Researcher: An aspartate on a loop of a human protocadherin-15 cadherin domain sits at the centre of this antibody's site.

The target sequence is: TMPSYQGYILESAPVGATISDSLNLTSPLRIVALDKDIEDTKDPELHLFLNDYTSVFTVTQTGITRYLTLLQPVDREEQQTYTFSITAFDGVQESEPVIVNIQVMDANDNTPTF

The starting Fv is: VH: QVQLQESGPGLVKPSETLSLTCTVSGFSIKFYQWHWVRQAPGKGLEWLGVIRLGGSTEYNTPFTSRLTISVDTSKNQFSLKLSSVTAADTAVYYCARERSDVFDHWGQGTLVTVSS VL: EIVLTQSPDFQSVTPKEKVTITCRASQSILNFMHWYQQKPDQSPKLLIKHASTRDSGIPSRFSGSGSGTDFTLTINSLEAEDAATYYCQQSKNYPLTFGQGTKLEIK

The two are predicted to dock like this:
Amino acid sequence: TMPSYQGYILESAPVGATISDSLNLTSPLRIVALDKDIEDTKDPELHLFLNDYTSVFTVTQTGITRYLTLLQPVDREEQQTYTFSITAFDGVQESEPVIVNIQVMDANDNTPTF
Amino acid sequence: QVQLQESGPGLVKPSETLSLTCTVSGFSIKFYQWHWVRQAPGKGLEWLGVIRLGGSTEYNTPFTSRLTISVDTSKNQFSLKLSSVTAADTAVYYCARERSDVFDHWGQGTLVTVSS
Amino acid sequence: EIVLTQSPDFQSVTPKEKVTITCRASQSILNFMHWYQQKPDQSPKLLIKHASTRDSGIPSRFSGSGSGTDFTLTINSLEAEDAATYYCQQSKNYPLTFGQGTKLEIK
């Protein structure tokens, strides 16, 4: 299990946009909850809970994969980063939380490459 | 099993700095948001401020120049410092954990009296 | 700053009666309203979160309703142990604010 995730979203992103795992916004951030007590179930009843910013982000699910999606517009001038934790619950036990950091990107802020 | 416990001096002289520490057991402090709330004797609850995961803080407007909230993850503690106190700062001070917008765990509270 | 105004400030009620406490916000807070109970010499205790959801372990006689600016905490069939001060609290905007409190006494 990884102790943290890094995600990216454009300030111009529409509601429903998926948080990306890269600065160039090419692939979605995938959240995996691996706990020895939870891993054995690997069932669709595994619930992920955001411990902050529940009005801004939510978890969406496709198959067994979970993503973070935007619930309301973000404004880089108001808040450039969102740092929070997520816990998983299988109906019996909660996991250790994992940290998620989301950077809000400027609409002109393309990833520098060399 | 989860406990928050406030500690610090119960008596502080006017103009000095009120300093309190909240010790957290049963949860790691680095995963949640941590608040201070106070209650003057016979009065209602007053939110003071928060330190969020990642270290950012927000303070209630009257306290922005006097209040500092900090965290020590190695000791699983967070702290409050309120400078330049007056008798109006006499209150029971509570630390609290926030999870998803609500204060789901509170300390017992500690009375701090500001008096000469 | 969002001001929360509770009504009434104080109420003396007979056991088994229904009690209604209201909280009005100075501007819309959607469903970011929460209710706490505080018994004498104790810390506040979370009762209702996000306007209508009971916290784990809270008796079913407690319920919350409302959205926007007008919110209600209802206690059906009041019990002696419910004598306490009740606070509403909004989490929509900083600074976080509480209502002034409603003290319930049991006759």
């Amino acid at each position: 299990t990884m102790p943290s995730y890094q995600g990216y979203i454009l300030e111009s992103a529409p509601v429903g946009a998926t948080i990306s795992d890269s600065l160039n916004l090419t692939s979605p951030l995938r959240i995996v909850a691996l706990d020895k007590d939870i891993e054995d179930t690997k069932d669709p009843e595994l619930h992920l809970f955001l411990n902050d910013y529940t009005s801004v982000f939510t978890v969406t699910q496709t198959g067994i994969t979970r993503y973070l999606t935007l619930l309301q517009p973000v404004d880089r001038e108001e808040q450039q980063t969102y740092t929070f934790s997520i816990t998983a619950f299988d109906g019996v036990q909660e996991s250790e939380p994992v940290i998620v950091n989301i950077q809000v990107m400027d609409a002109n802020d393309n990833t520098p490459t060399f | 099993q989860v406990q928050l416990q406030e500690s610090g001096p119960g008596l502080v002289k006017p103009s000095e700095t009120l300093s309190l520490t909240c010790t957290v057991s049963g949860f790691s402090i680095k995963f949640y948001q941590w608040h201070w709330v106070r209650q003057a004797p016979g009065k209602g609850l007053e939110w003071l401020g928060v330190i969020r995961l990642g270290g950012s803080t927000e303070y209630n407007t009257p306290f922005t120049s006097r209040l500092t909230i900090s965290v020590d993850t190695s000791k699983n503690q967070f702290s409050l410092k309120l400078s330049s106190v007056t008798a109006a700062d006499t209150a029971v001070y509570y630390c609290a954990r926030e999870r998803s917008d609500v204060f789901d765990h509170w300390g017992q509270g500690t009375l701090v009296t500001v008096s000469s | 700053e969002i001001v929360l105004t509770q009504s009434p400030d104080f109420q003396s009620v007979t056991p088994k009666e229904k009690v209604t406490i209201t909280c009005r916000a100075s501007q819309s807070i959607l469903n970011f309203m929460h209710w706490y109970q505080q018994k004498p010499d104790q810390s506040p205790k979370l009762l209702i979160k996000h306007a209508s959801t009971r916290d784990s372990g809270i008796p079913s006689r407690f319920s919350g309703s409302g959205s926007g600016t007008d919110f209600t905490l209802t206690i059906n069939s009041l019990e002696a142990e419910d004598a306490a001060t009740y606070y509403c609290q909004q989490s929509k905007n900083y600074p976080l604010t509480f209502g002034q409190g409603t003290k319930l006494e049991i006759k």

Modeller: That is target Asp52, numbering sequentially along each chain, as for the antibody's heavy chain (HC) and light chain (LC). HC Arg52 forms a salt bridge with it, while the heavy-chain loops also cover the neighbouring strands. All structures and binding effects here are computed, not measured.

Researcher: Assume HC Y32Q and E98M are introduced. Is binding predicted to drop?

Modeller: Yes, it is predicted to drop. HC Tyr32 in CDR-H1 rests against target Asn51, which glutamine only grazes. In CDR-H3, methionine removes a negative charge near target Asp52 but finds no lasting contact. The pose shifts, and neither replacement can be blamed alone. The start remains the current lead.

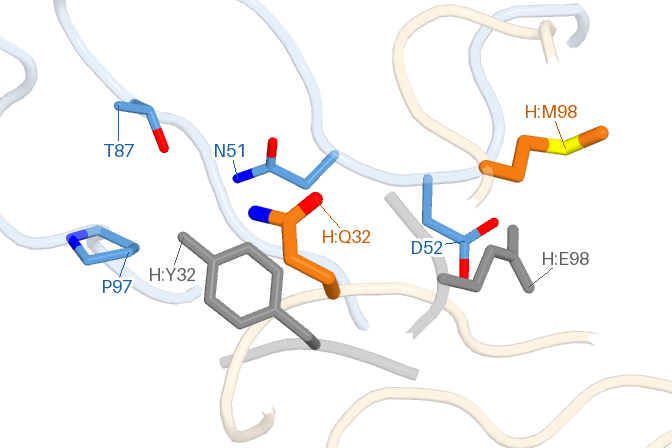
HC Y32Q and E98M with target Asn51, Asp52, Thr87 and Pro97, showing old side chains in gray, new ones in orange and target residues in blue. Dashes in these pictures mark polar contacts in a single prediction; the discussion ignores those that don't recur across predictions.

Researcher: Is the binder improved by HC L53W?

Modeller: It appears not; predicted binding worsens sharply. HC Leu53 in CDR-H2 nestles against target Thr83, Phe84 and Ile99. Tryptophan may be too bulky there, but this mutant cannot be placed reliably, so its contacts offer no explanation.

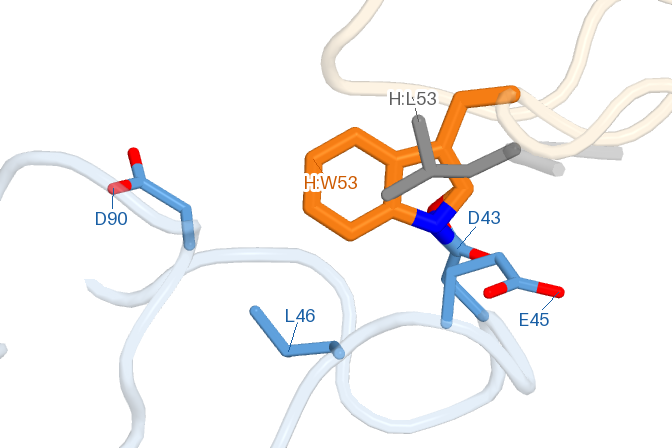
HC L53W, with the earlier binder overlaid, near target Asp43, Glu45, Leu46 and Asp90.

Researcher: Does binding rise after HC R99Y?

Modeller: No, it is predicted to fall steeply. HC Arg99 in CDR-H3 forms a salt bridge with target Glu94 and hydrogen bonds to target Asn51 and Thr87. With tyrosine, no dependable binding arrangement emerges, plausibly because it lacks arginine's charge and flexible reach.

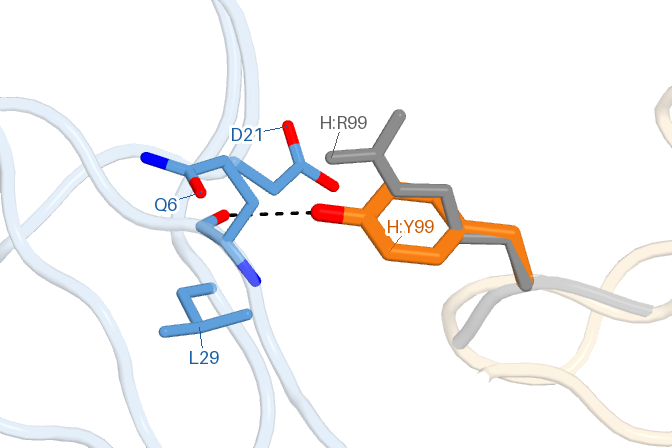
HC R99Y, with the earlier binder overlaid, near target Gln6, Asp21 and Leu29.

Researcher: Suppose someone swaps in HC L53Q. Is that an upgrade?

Modeller: No, a large predicted downgrade, again with an uncertain pose. Glutamine is close to leucine in size, which suggests that its polar amide suits the patch around target Phe84 and Ile99 poorly.

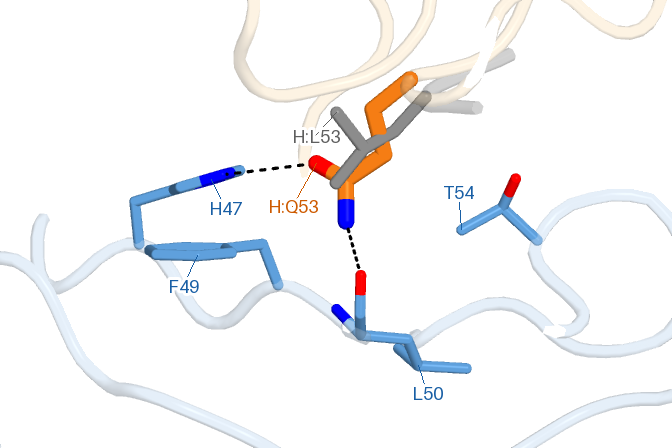
HC L53Q, with the earlier binder overlaid, near target His47, Phe49, Leu50 and Thr54.

Researcher: Does the HC E98Q mutant hold on more tightly?

Modeller: Seemingly yes, by prediction. HC Glu98 puts a negative charge beside target Asp52. Glutamine probably relieves that repulsion and, unlike the earlier methionine, hydrogen bonds to the backbone of target Asn51. Although HC Arg99 lets go of that asparagine, this mutant becomes the current lead.

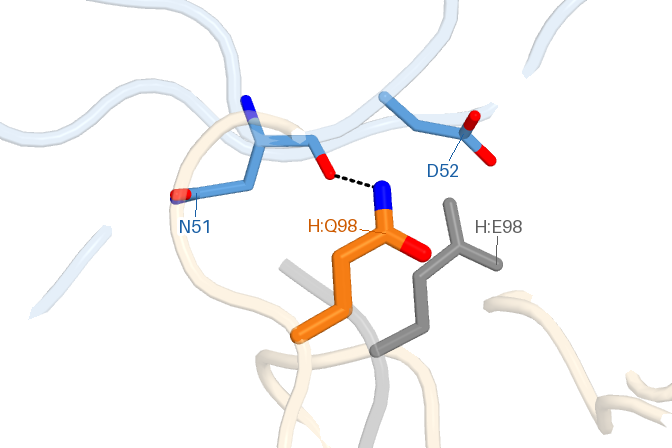
HC E98Q with target Asn51 and Asp52.

Researcher: Assume HC F31Y and Q33N are added. Is binding predicted to drop?

Modeller: No, it is predicted to rise. At HC position 31, tyrosine keeps the ring against target Met2, Glu96 and Pro97, losing target Ile99 but adding a hydrogen bond to Glu96. HC Asn33 hydrogen bonds to target Asp52, whereas glutamine bonds to the backbone of target Asn51. Either CDR-H1 replacement could be responsible, and both join the current lead.

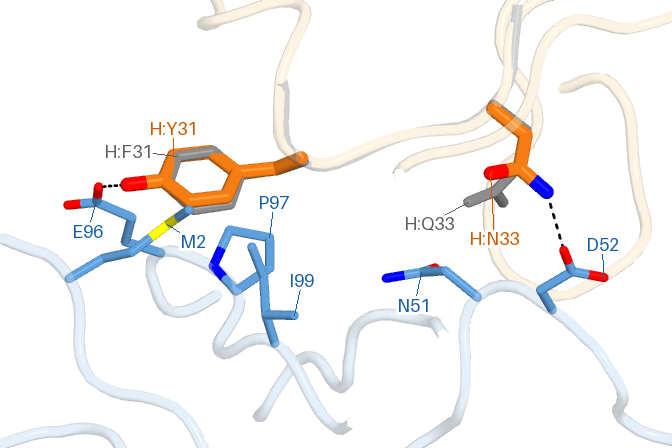
HC F31Y and Q33N with target Met2, Asn51, Asp52, Glu96, Pro97 and Ile99.

Researcher: Is the binder improved by LC K92W?

Modeller: It appears not; predicted binding probably worsens. LC Lys92 in CDR-L3 only brushes target Ser55. Tryptophan lies against target Ser55 and Gln72, and its backbone hydrogen bonds to that serine. These added contacts do not explain a decline. Lysine stays.

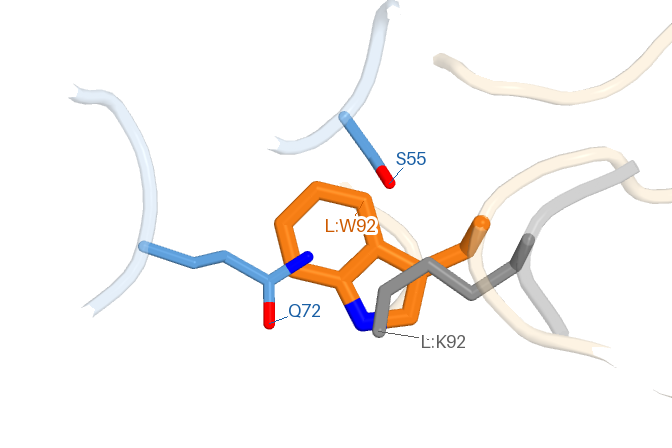
LC K92W with target Ser55 and Gln72.

Researcher: Does binding rise after HC R99K with LC T53I?

Modeller: No, it is predicted to fall, so neither is kept. Lysine preserves the salt bridge to target Glu94 and the contact with target Phe49, but loses arginine's packing against that glutamate. LC position 53, in CDR-L2, makes no stable contact either way. Charge alone may be insufficient at HC position 99, though the paired replacements leave that uncertain.

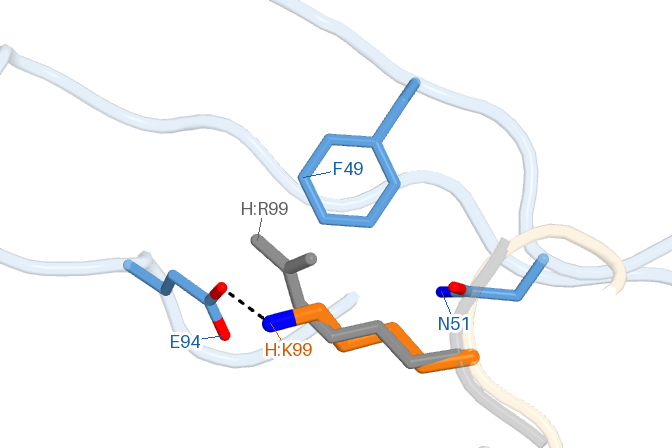
HC R99K with target Phe49, Asn51 and Glu94.

Researcher: Suppose HC L53Q and D101T go in together. Is that an upgrade?

Modeller: No, a severe predicted downgrade. HC Gln53 touches target Thr83 and Phe84 but misses Ile99. In CDR-H3, HC Asp101 hydrogen bonds to target Thr54, whereas threonine meets target Asn51 in a shifted pose. Since L53Q alone fares badly in the starting design, threonine's share is unclear.

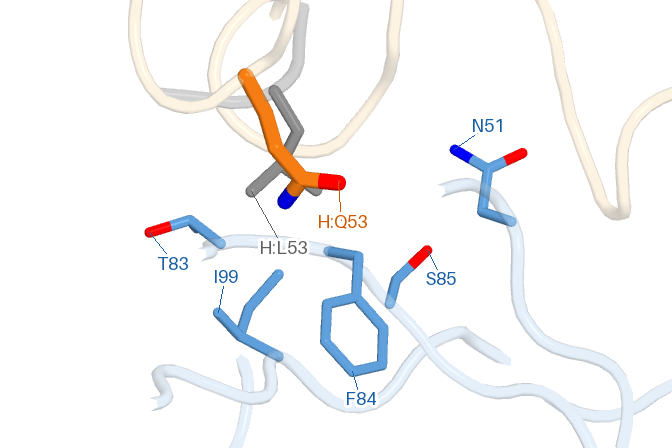
HC L53Q with target Asn51, Thr83, Phe84, Ser85 and Ile99.

Researcher: Does the HC S100M mutant hold on more tightly?

Modeller: Seemingly not; its modelled grip stays similar. Either residue in this CDR-H3 position leans on target Phe49 and bonds to target Asn51 through its own backbone, which may explain why the side chain matters little here. Serine stays.

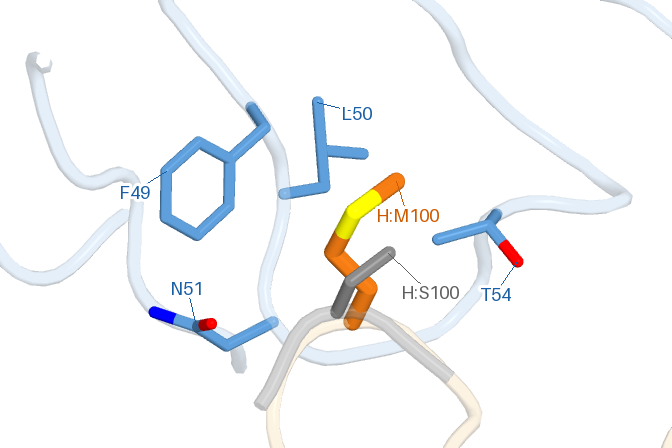
HC S100M with target Phe49, Leu50, Asn51 and Thr54.

Researcher: Assume HC G54A, LC L30R and LC M33L are introduced. Is binding predicted to drop?

Modeller: No, it is predicted to rise. None of the original residues engages the target steadily. HC Ala54 in CDR-H2 now sits against target Thr83, while HC Leu53 exchanges that contact for target Ser85. In CDR-L1, LC Arg30 hydrogen bonds to the backbone of target Ser55, and LC Leu33 has no lasting contact. The credit cannot be divided, and all three enter the current lead.

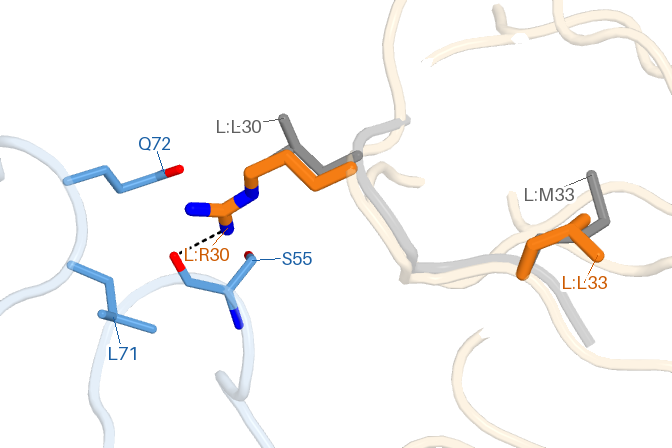
LC L30R and M33L with target Ser55, Leu71 and Gln72.

Researcher: Is the binder improved by HC D101L?

Modeller: It appears not; predicted binding worsens. Leucine's side chain cannot reproduce aspartate's hydrogen bond to target Thr54 and rests on target Asn51 instead. The pose moves, and HC Tyr31 loses target Ser85, Glu96 and Pro97. The aspartate, which stays, may help hold the whole antibody in position.

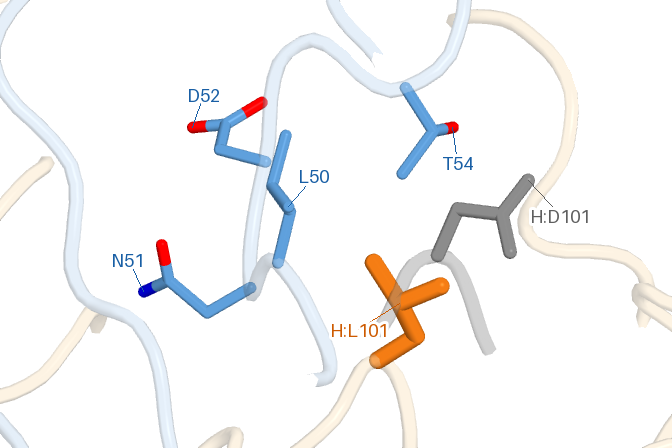
HC D101L with target Leu50, Asn51, Asp52 and Thr54.

Researcher: Does binding rise after HC L53M?

Modeller: No, it is predicted to stay flat. Methionine covers target Phe84, Ser85 and Ile99 just as leucine does, consistent with a preference for a medium-sized nonpolar side chain. Leucine is retained.

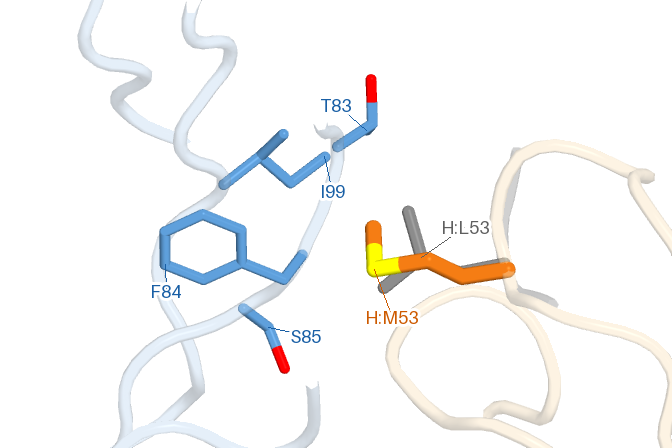
HC L53M with target Thr83, Phe84, Ser85 and Ile99.

Researcher: Suppose someone swaps in LC I29V. Is that an upgrade?

Modeller: No, the prediction is more of a wash. Neither residue at this CDR-L1 position touches the target consistently, so trimming one carbon presumably changes little. Isoleucine stays.

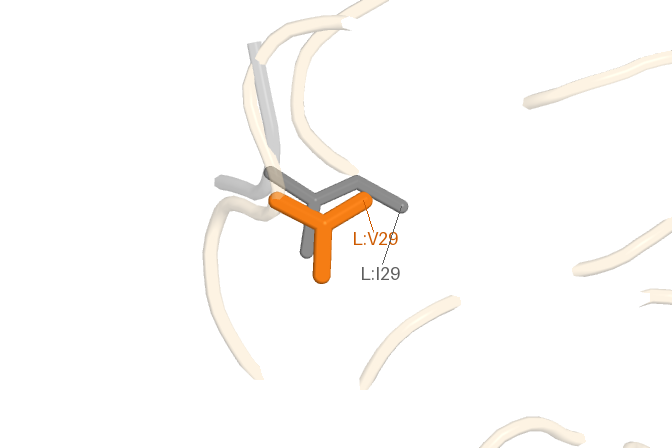
LC I29V, with no target residue near enough to show.

Researcher: Which design comes out best overall?

Modeller: The current lead, carrying HC F31Y, Q33N, G54A and E98Q with LC L30R and M33L. It is predicted to bind far better than the start, with a confidently modelled interface.

Its sequence is: VH: QVQLQESGPGLVKPSETLSLTCTVSGFSIKYYNWHWVRQAPGKGLEWLGVIRLAGSTEYNTPFTSRLTISVDTSKNQFSLKLSSVTAADTAVYYCARQRSDVFDHWGQGTLVTVSS VL: EIVLTQSPDFQSVTPKEKVTITCRASQSIRNFLHWYQQKPDQSPKLLIKHASTRDSGIPSRFSGSGSGTDFTLTINSLEAEDAATYYCQQSKNYPLTFGQGTKLEIK

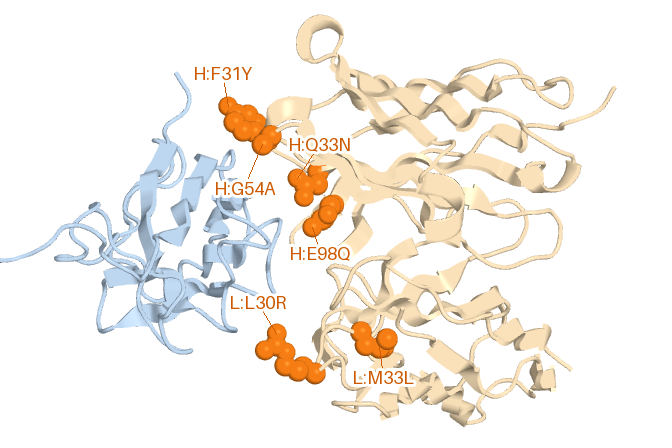
The whole final complex, with the target pale blue, the binder pale orange and side chains that differ from the start as orange spheres.

Researcher: What does this target want from a binder?

Modeller: Around target Asn51 and Asp52, the predictions favor the positive HC Arg52 and neutral amides at HC positions 33 and 98. They also favor HC Arg99 against target Glu94, HC Asp101 bonded to target Thr54, and leucine or methionine at HC position 53 over target Phe84 and Ile99. Aromatic rings at HC positions 31 and 32 cover target Pro97, and LC Phe32 covers target Thr54 and Ser55. The small HC Ala54 and the hydrogen-bonding LC Arg30 extend the interface, though they are supported only as part of a group.

The predictions argue against an acid beside target Asp52, a bulky or polar residue at HC position 53, and giving up HC Arg99 or Asp101. Extra contacts alone, as with LC Trp92, are no reason to expect tighter binding.